User: The target is a Streptomyces ATP-dependent DNA ligase family profile domain-containing protein, possibly just one domain of it.

Target sequence: MKLDGHRMIMWRTGDGVRLQARSGRYVTAAWGDLALASYHHLPAGTVLDGKAVIATEDGRISFEAAQARAASSPTRAHRLAAQRPAHYIAFDALQLPSGNVRPRPYTERRAALLNLLAELPANTPIQAVSATTDRDTAFTWYNTLHKHGCLRTTAVSRKERGG

Starting nanobody, numbered sequentially: QVQLVESGGGLVQAGGSLRLSCTASGRTSSLNDMAWFRQAPGKEREFLATVSLSDGSTYYMDSVKGRFTISRDKGKNTVYLQMDSLKPEDTAVYYCTAIEITDYAEFYWGQGTQVTVSS

Computed backbone of the complex, before any changes:
């Protein structure tokens, strides 16, 4: 499944958060809403791989909004975050409080990711990617979450599948 | 360097109210948000609520939504936590934090203020 968004590594350290694009560049200032969510909801020592996504007012995932956020000055990015908050859709867990899990099989890392995120409140802007690769299913899931702010419908129901 | 001073804690009966305050001082122009956390004896630290210092927008954990209100004093780096309908389960040390976001989102912490809710 491909989601229209910005690929980034989410590092939740002991005293803070770092967001890093696949290029290696730090993008934390553009995604302050996700940095706050990471610090508030994830245990220290967690490193996730995923994408930042932004929905428009009609609930569709917008690559253009994500690009506009990523290209913005810190001040403009903060205003954009208030208007259209980002969600982080995690594909993988690279590190957990117990240690680096990159060497483990993907199925084990996926299971750990799902267990980690299952403890979070339903409206948390950090969620696991659905096991379904259907684009329409991903749109429906984001539209439901964004419009109502309370339910994670498809990502939770797919936790028994790997990769 | 940022220093945070909390006040307003104390002993209150169940069903009562308290208002906590926190003032940030020092190098405050780069702060983005201020927030409240708490830690009950034997439990992990729990995030409660945050407020943006730029536009006043707020976010609350479900556990306190409707009972607690975070607010700020415009033009000052002071935030408040109004706590209503207090329960014994709200007994904890309450911590103010300030958040600075550059390449790294860094959290500064106050010393904490004790809130004790008796039945």
């Amino acid at each position: 499944m491909k989601l229209d968004g910005h690929r980034m590594i989410m590092w939740r350290t002991g005293d803070g958060v770092r967001l890093q694009a696949r290029s290696g560049r730090y993008v934390t200032a553009a995604w302050g809403d996700l940095a706050l969510a990471s610090y508030h909801h994830l245990p220290a020592g967690t490193v996730l791989d995923g994408k930042a996504v932004i929905a428009t007012e009609d609930g569709r995932i917008s690559f253009e909004a994500a690009q506009a956020r990523a290209a913005s000055s810190p001040t403009r990015a903060h205003r954009l975050a208030a208007q259209r908050p980002a969600h982080y859709i995690a594909f993988d867990a690279l590190q957990l409080p117990s240690g680096n899990v990159r060497p483990r099989p993907y199925t084990e890392r996926r299971a750990a990711l799902l267990n980690l995120l299952a403890e979070l409140p339903a409206n948390t802007p950090i969620q696991a990617v659905s096991a379904t690769t259907d684009r329409d299913t991903a749109f429906t899931w984001y539209n439901t979450l964004h419009k109502h702010g309370c339910l994670r419908t498809t990502a939770v129901s797919r936790k028994e599948r790997g990769g | 360097q940022v220093q945070l001073v909390e006040s307003g804690g104390g002993l209150v009966q169940a069903g009562g109210s308290l208002r906590l305050s926190c003032t940030a001082s020092g190098r405050t122009s780069s702060l983005n948000d201020m927030a409240w956390f708490r830690q009950a004896p034997g439990k992990e630290r729990e995030f409660l609520a945050t407020v943006s210092l730029s536009d006043g927008s707020t976010y609350y954990m479900d556990s306190v939504k409707g009972r607690f209100t975070i607010s700020r004093d415009k033009g000052k780096n002071t935030v408040y936590l109004q706590m209503d309908s207090l329960k014994p389960e709200d007994t904890a040390v309450y911590y103010c934090t300030a958040i600075e976001i550059t390449d790294y989102a860094e959290f500064y912490w106050g010393q904490g203020t004790q809130v004790t809710v008796s039945s």

Model: Every structure and binding outcome here comes from computation rather than experimental measurement.

User: What do the binder swaps Tyr104→Leu and Glu106→Gln in CDR3 do?

Model: The pair ranks lower, so the starting design remains the incumbent. Tyr104 hydrogen-bonds to target Thr13, Asp15 and the Gly16 backbone while lying along Gly16, Val17 and Arg18. Binder Glu106 sits near the like-charged target Asp15. The variant cannot be placed reliably, so its contacts are unknown, but losing the tyrosine plausibly outweighs any relief of repulsion.

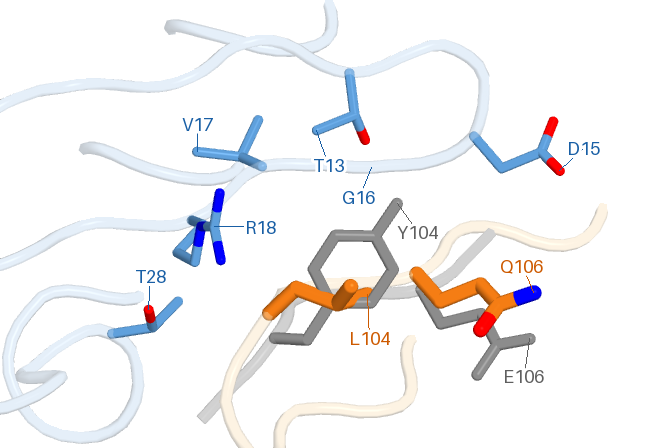
Tyr104→Leu and Glu106→Gln, with old side chains gray, new ones orange and target residues, including Thr13, Asp15 and Arg18, blue. Each close-up shows one of several predicted models, with close polar atoms joined by dashes; the text follows the consensus of the predictions, so the two can differ.

User: What about Asp33→Val in CDR1 with Ser57→Thr in CDR2?

Model: This ranks far higher and becomes the incumbent. Asp33 only grazes target Leu36 and His78, and Ser57 has no stable contact, whereas Val33 and Thr57 both rest against His78. Binder Ser52 also settles against that ring, and Ser54 gains a hydrogen bond to target Thr75. Small branched side chains seem to suit this helical histidine, though neither swap can be credited alone.

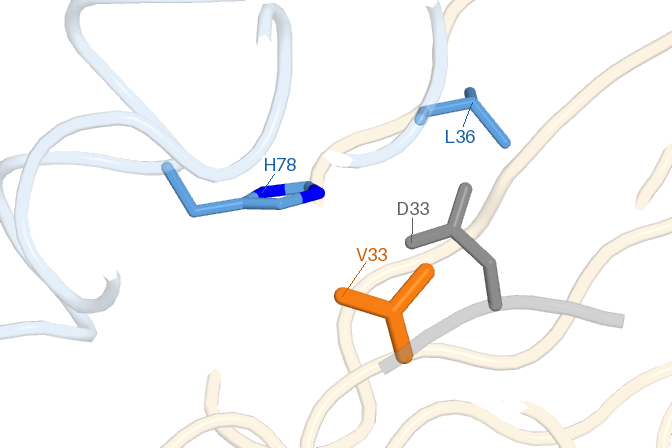
Asp33→Val with target Leu36 and His78.

User: How do Ser52→Asn in CDR2 and Tyr104→Phe fare?

Model: They are predicted to impair binding and are dropped. Asn52 keeps the contact with target His78 and adds a hydrogen bond, but binder Ser54 loses its bond to target Thr75. Phe104 still covers target Asp15 through Arg18 but, lacking a hydroxyl, gives up the bonds to Thr13, Asp15 and Gly16. That suggests the ring alone is not enough, although Asn52 may share the blame.

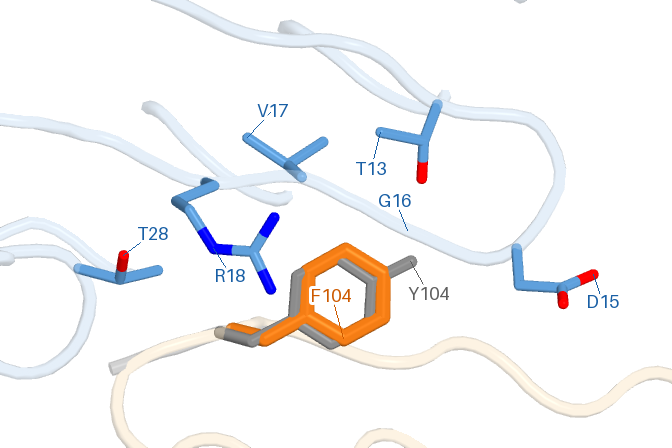
Tyr104→Phe with target Thr13, Asp15, Gly16, Val17 and Arg18.

User: And Ser54→Ala alone, in CDR2?

Model: It ranks about the same, and the incumbent stays. A hydrogen bond to target Thr75 gives way to simple packing, and binder Tyr104 stops leaning on target Asp15. The serine hydroxyl appears dispensable.

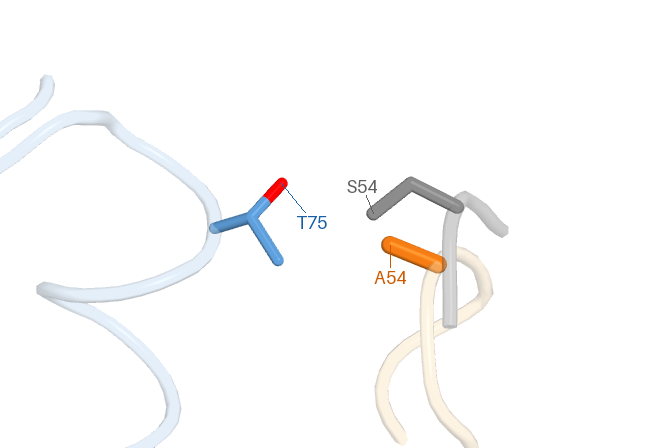
Ser54→Ala with target Thr75.

User: What happens with Ser54→Gly and Asp55→Gly?

Model: The design ranks lower and is set aside. Ser54 bonds to target Thr75 and Asp55 rests against it, while neither glycine holds a contact. In CDR3, Thr102 loses its backbone bond to target Ala29, and Tyr104 its packing against target Asp15. Adjacent glycines remove contact surface and may also loosen the loop.

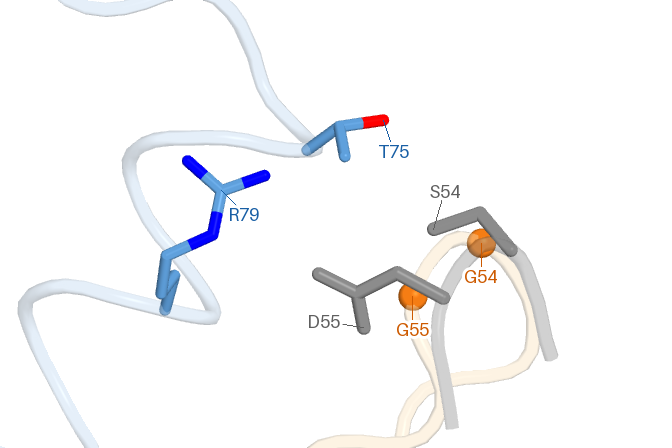
Ser54→Gly and Asp55→Gly with target Thr75 and Arg79.

User: What does Thr58→Ala in CDR2 do?

Model: It is predicted to improve binding and joins the incumbent. Either residue merely brushes target Ala82, and the only other change is that binder Tyr104 loses its packing against target Asp15. The contacts do not explain the gain.

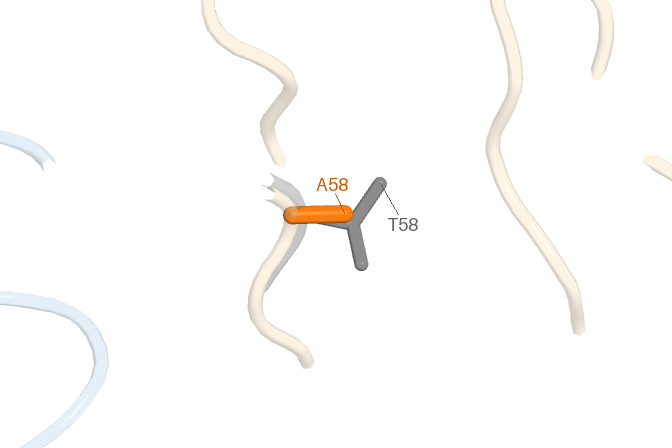
Thr58→Ala, with no target residue close enough to draw.

User: How about Asn32→Gly in CDR1 with Tyr59→Arg in CDR2?

Model: This trial ranks lower, leaving the incumbent unchanged. Gly32 loses a faint touch on target Pro74. Tyr59 spreads across target His78, Ala81 and Ala82, while Arg59 reaches only Ala82. A broad ring probably covers this helix better than a flexible charged chain, though the glycine may contribute to the loss.

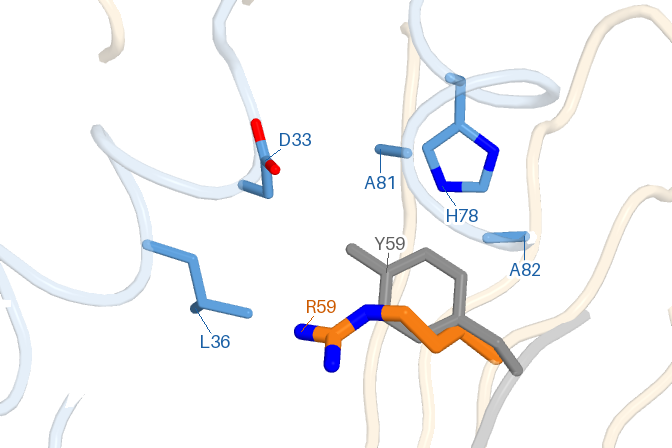
Tyr59→Arg with target residues including His78, Ala81 and Ala82.

User: What if Val33→Asp and Thr57→Ser restore the original residues?

Model: The reversal ranks far lower, so Val33 and Thr57 stay. Asp33 hardly reaches target His78, and Ser57 loses the contact that Thr57 now makes with target Arg79. The bond from binder Ser54 to target Thr75 also goes. This supports the pair's value without separating their contributions.

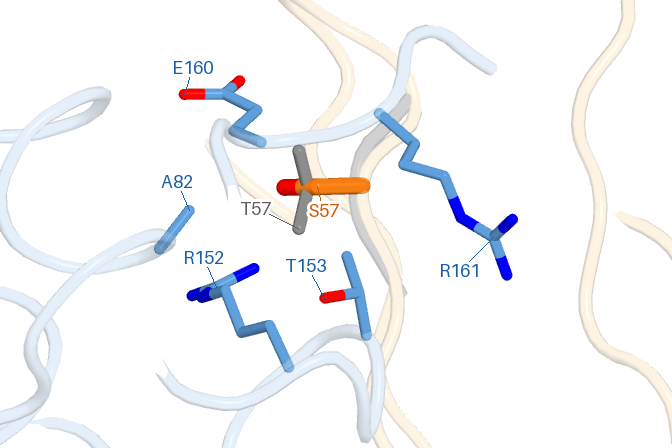
Thr57→Ser, with the old binder laid onto the new pose and target residues including Ala82, Arg152 and Glu160.

User: What about Ser54→Ala together with Glu106→Arg?

Model: The combination ranks higher and becomes the incumbent. Ala54 again trades a hydrogen bond for packing against target Thr75. Where Glu106 puts a negative charge beside target Asp15, Arg106 lies against it and forms a salt bridge. Since Ser54→Ala alone is neutral in the earlier trial, turning repulsion into attraction is the likely source of the gain.

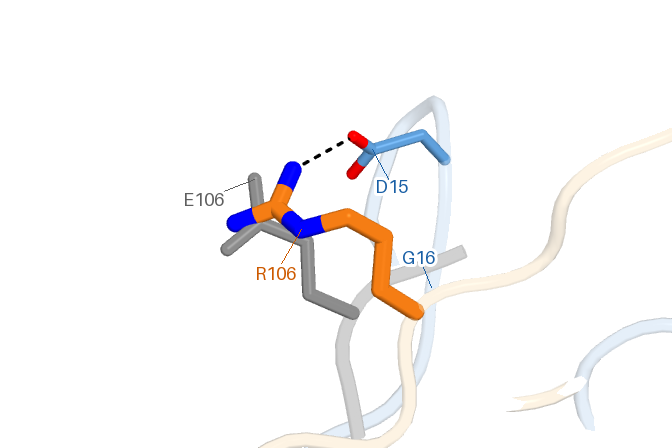
Glu106→Arg with target Asp15 and Gly16.

User: How do Val51→Glu and Asp55→Trp in CDR2 compare?

Model: They are predicted to impair binding greatly, and neither is kept. In the incumbent, Asp55 touches target Thr75 and forms a salt bridge with Arg79. Trp55 touches both but cannot pair with the charge. Glu51 loses valine's marginal contact with target His78. Binder Thr50 also loses its hydrogen bond to His78, while Ala54 and Tyr104 stop nestling against target Thr75 and Thr13, respectively, suggesting a wider disturbance.

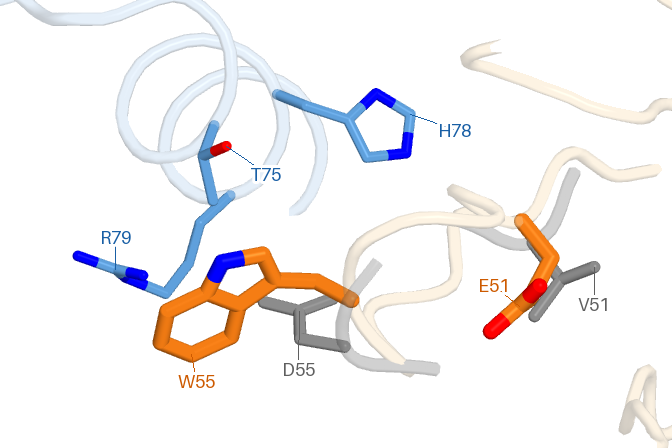
Asp55→Trp and Val51→Glu with target Thr75, His78 and Arg79.

User: And Asp55→Tyr with Phe107→Asn in CDR3?

Model: This ranks far lower, and the incumbent holds. No dependable arrangement emerges for the complex, so only the old contacts offer clues. The swaps remove the charge that pairs with target Arg79 and the ring that covers target Gly16, Ala35, Leu36 and Tyr39. A small polar asparagine seems ill suited to that largely hydrophobic patch.

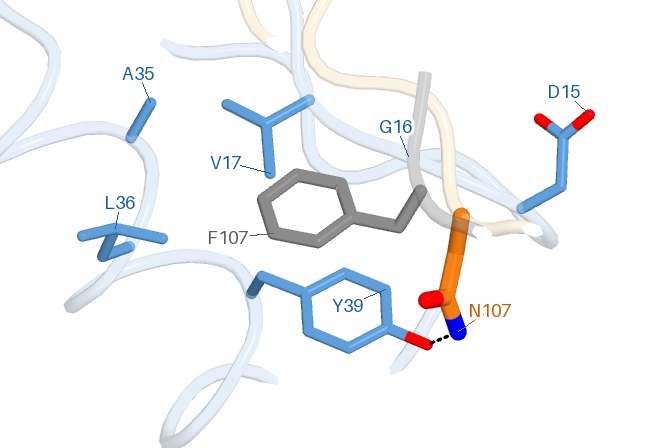
Phe107→Asn with target residues including Gly16, Ala35, Leu36 and Tyr39.

User: What comes of Tyr59→Asp and Phe107→Leu?

Model: Predicted binding is strongly impaired, so both are discarded. Tyr59 now contacts target Ala82 and Pro85, but Asp59 retains only Ala82. Leu107 keeps the backbone hydrogen bond to target Asp15 and the contact with Tyr39, yet loses Gly16, Ala35 and Leu36. Both smaller side chains cover less surface, and either could account for the drop.

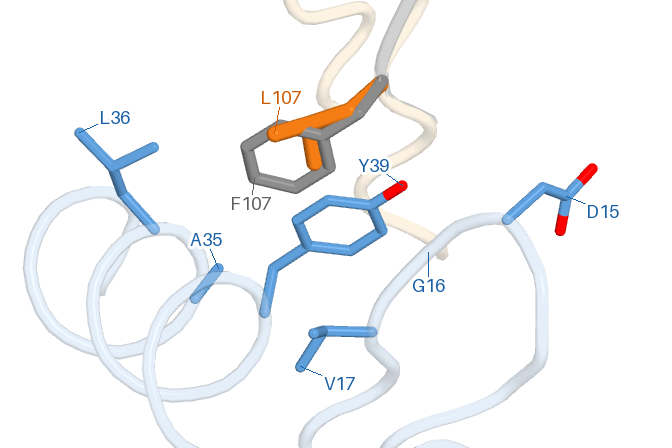
Phe107→Leu with target residues including Asp15, Leu36 and Tyr39.

User: What about Ala58→Arg with Phe107→Gly?

Model: The pair ranks far lower and is not carried forward. Arg58 loses a slight contact with target Ala82. Gly107 retains the backbone bond to target Asp15 but none of the ring's packing. The binder shifts: its Ile99 meets target Leu36 as framework Phe47 leaves it, and its Thr50 and Ala54 lose their holds on target His78 and Thr75. The backbone bond alone seems unable to replace the ring, though Arg58 may also matter.

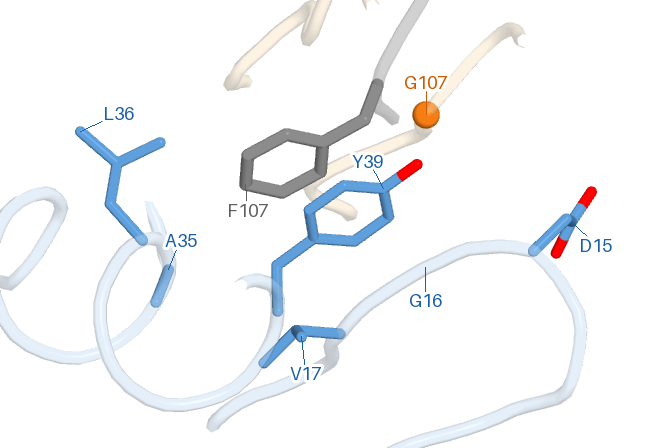
Phe107→Gly with target residues including Asp15, Ala35, Leu36 and Tyr39.

User: How do Val51→Leu and Asp55→Phe do?

Model: They rank far below the incumbent, which stays. Leu51 loses the light touch on target His78. Phe55 lies against target His78 and Arg79, giving up the salt bridge and the Thr75 contact. Binder Ser52 gains a hydrogen bond to His78 as Thr50 loses its own, and binder Ala54 and Thr57 part from target Thr75 and Arg79. Aromatic bulk again looks a poor substitute for aspartate, although position 51 changes too.

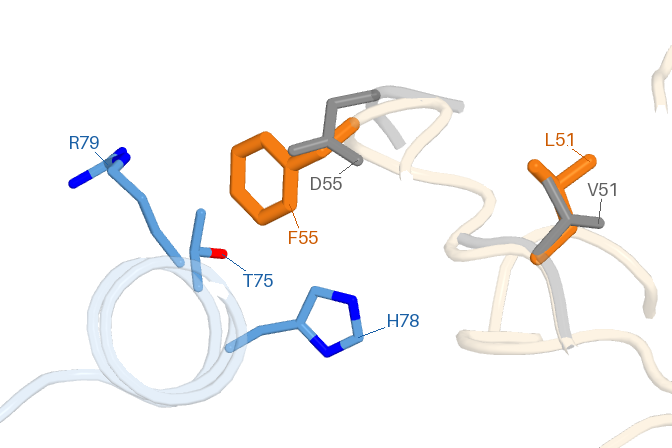
Asp55→Phe and Val51→Leu with target Thr75, His78 and Arg79, the old binder laid onto the new pose.

User: What does Thr50→His in CDR2 do?

Model: This swap is predicted to impair binding severely and is rejected. His50 touches target Leu36 instead of hydrogen-bonding to His78. Binder Val33, Phe47 and Ala54 lose their contacts with target His78, Leu36 and Thr75, respectively. The larger ring probably crowds a space that threonine fits.

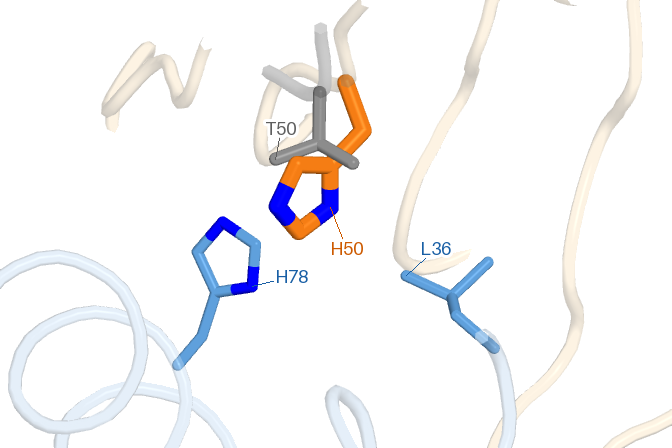
Thr50→His with target Leu36 and His78.

User: Which design is best overall, and what does this target want?

Model: The best carries Asp33→Val, Ser54→Ala, Ser57→Thr, Thr58→Ala and Glu106→Arg. It ranks far higher than the start, with a confidently predicted interface.

Final sequence: QVQLVESGGGLVQAGGSLRLSCTASGRTSSLNVMAWFRQAPGKEREFLATVSLADGTAYYMDSVKGRFTISRDKGKNTVYLQMDSLKPEDTAVYYCTAIEITDYARFYWGQGTQVTVSS

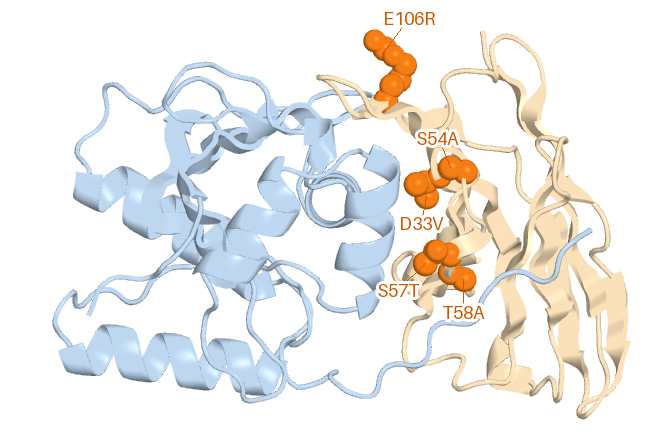
The final complex, with the target pale blue, the binder pale orange and side chains that differ from the start as orange spheres.

The predictions favor a CDR3 that makes backbone bonds to target Asp15, Val17 and Ala29, with tyrosine at 104 for its ring and hydroxyl, a positive charge at 106 facing Asp15, and phenylalanine at 107 over target Ala35, Leu36 and Tyr39. Framework Phe37, Phe47 and Trp109 contact that same helix.

Along target Thr75 to Ala82, they favor compact binder residues (Val33, Thr50, Ala54, Thr57 and Ala58), a negative charge at 55 for target Arg79, and tyrosine at 59. They disfavor histidine at 50 and, on evidence from paired swaps, acids at 33 or 106, glycines at 54 and 55, aromatics at 55, and losing the rings at 59, 104 or 107.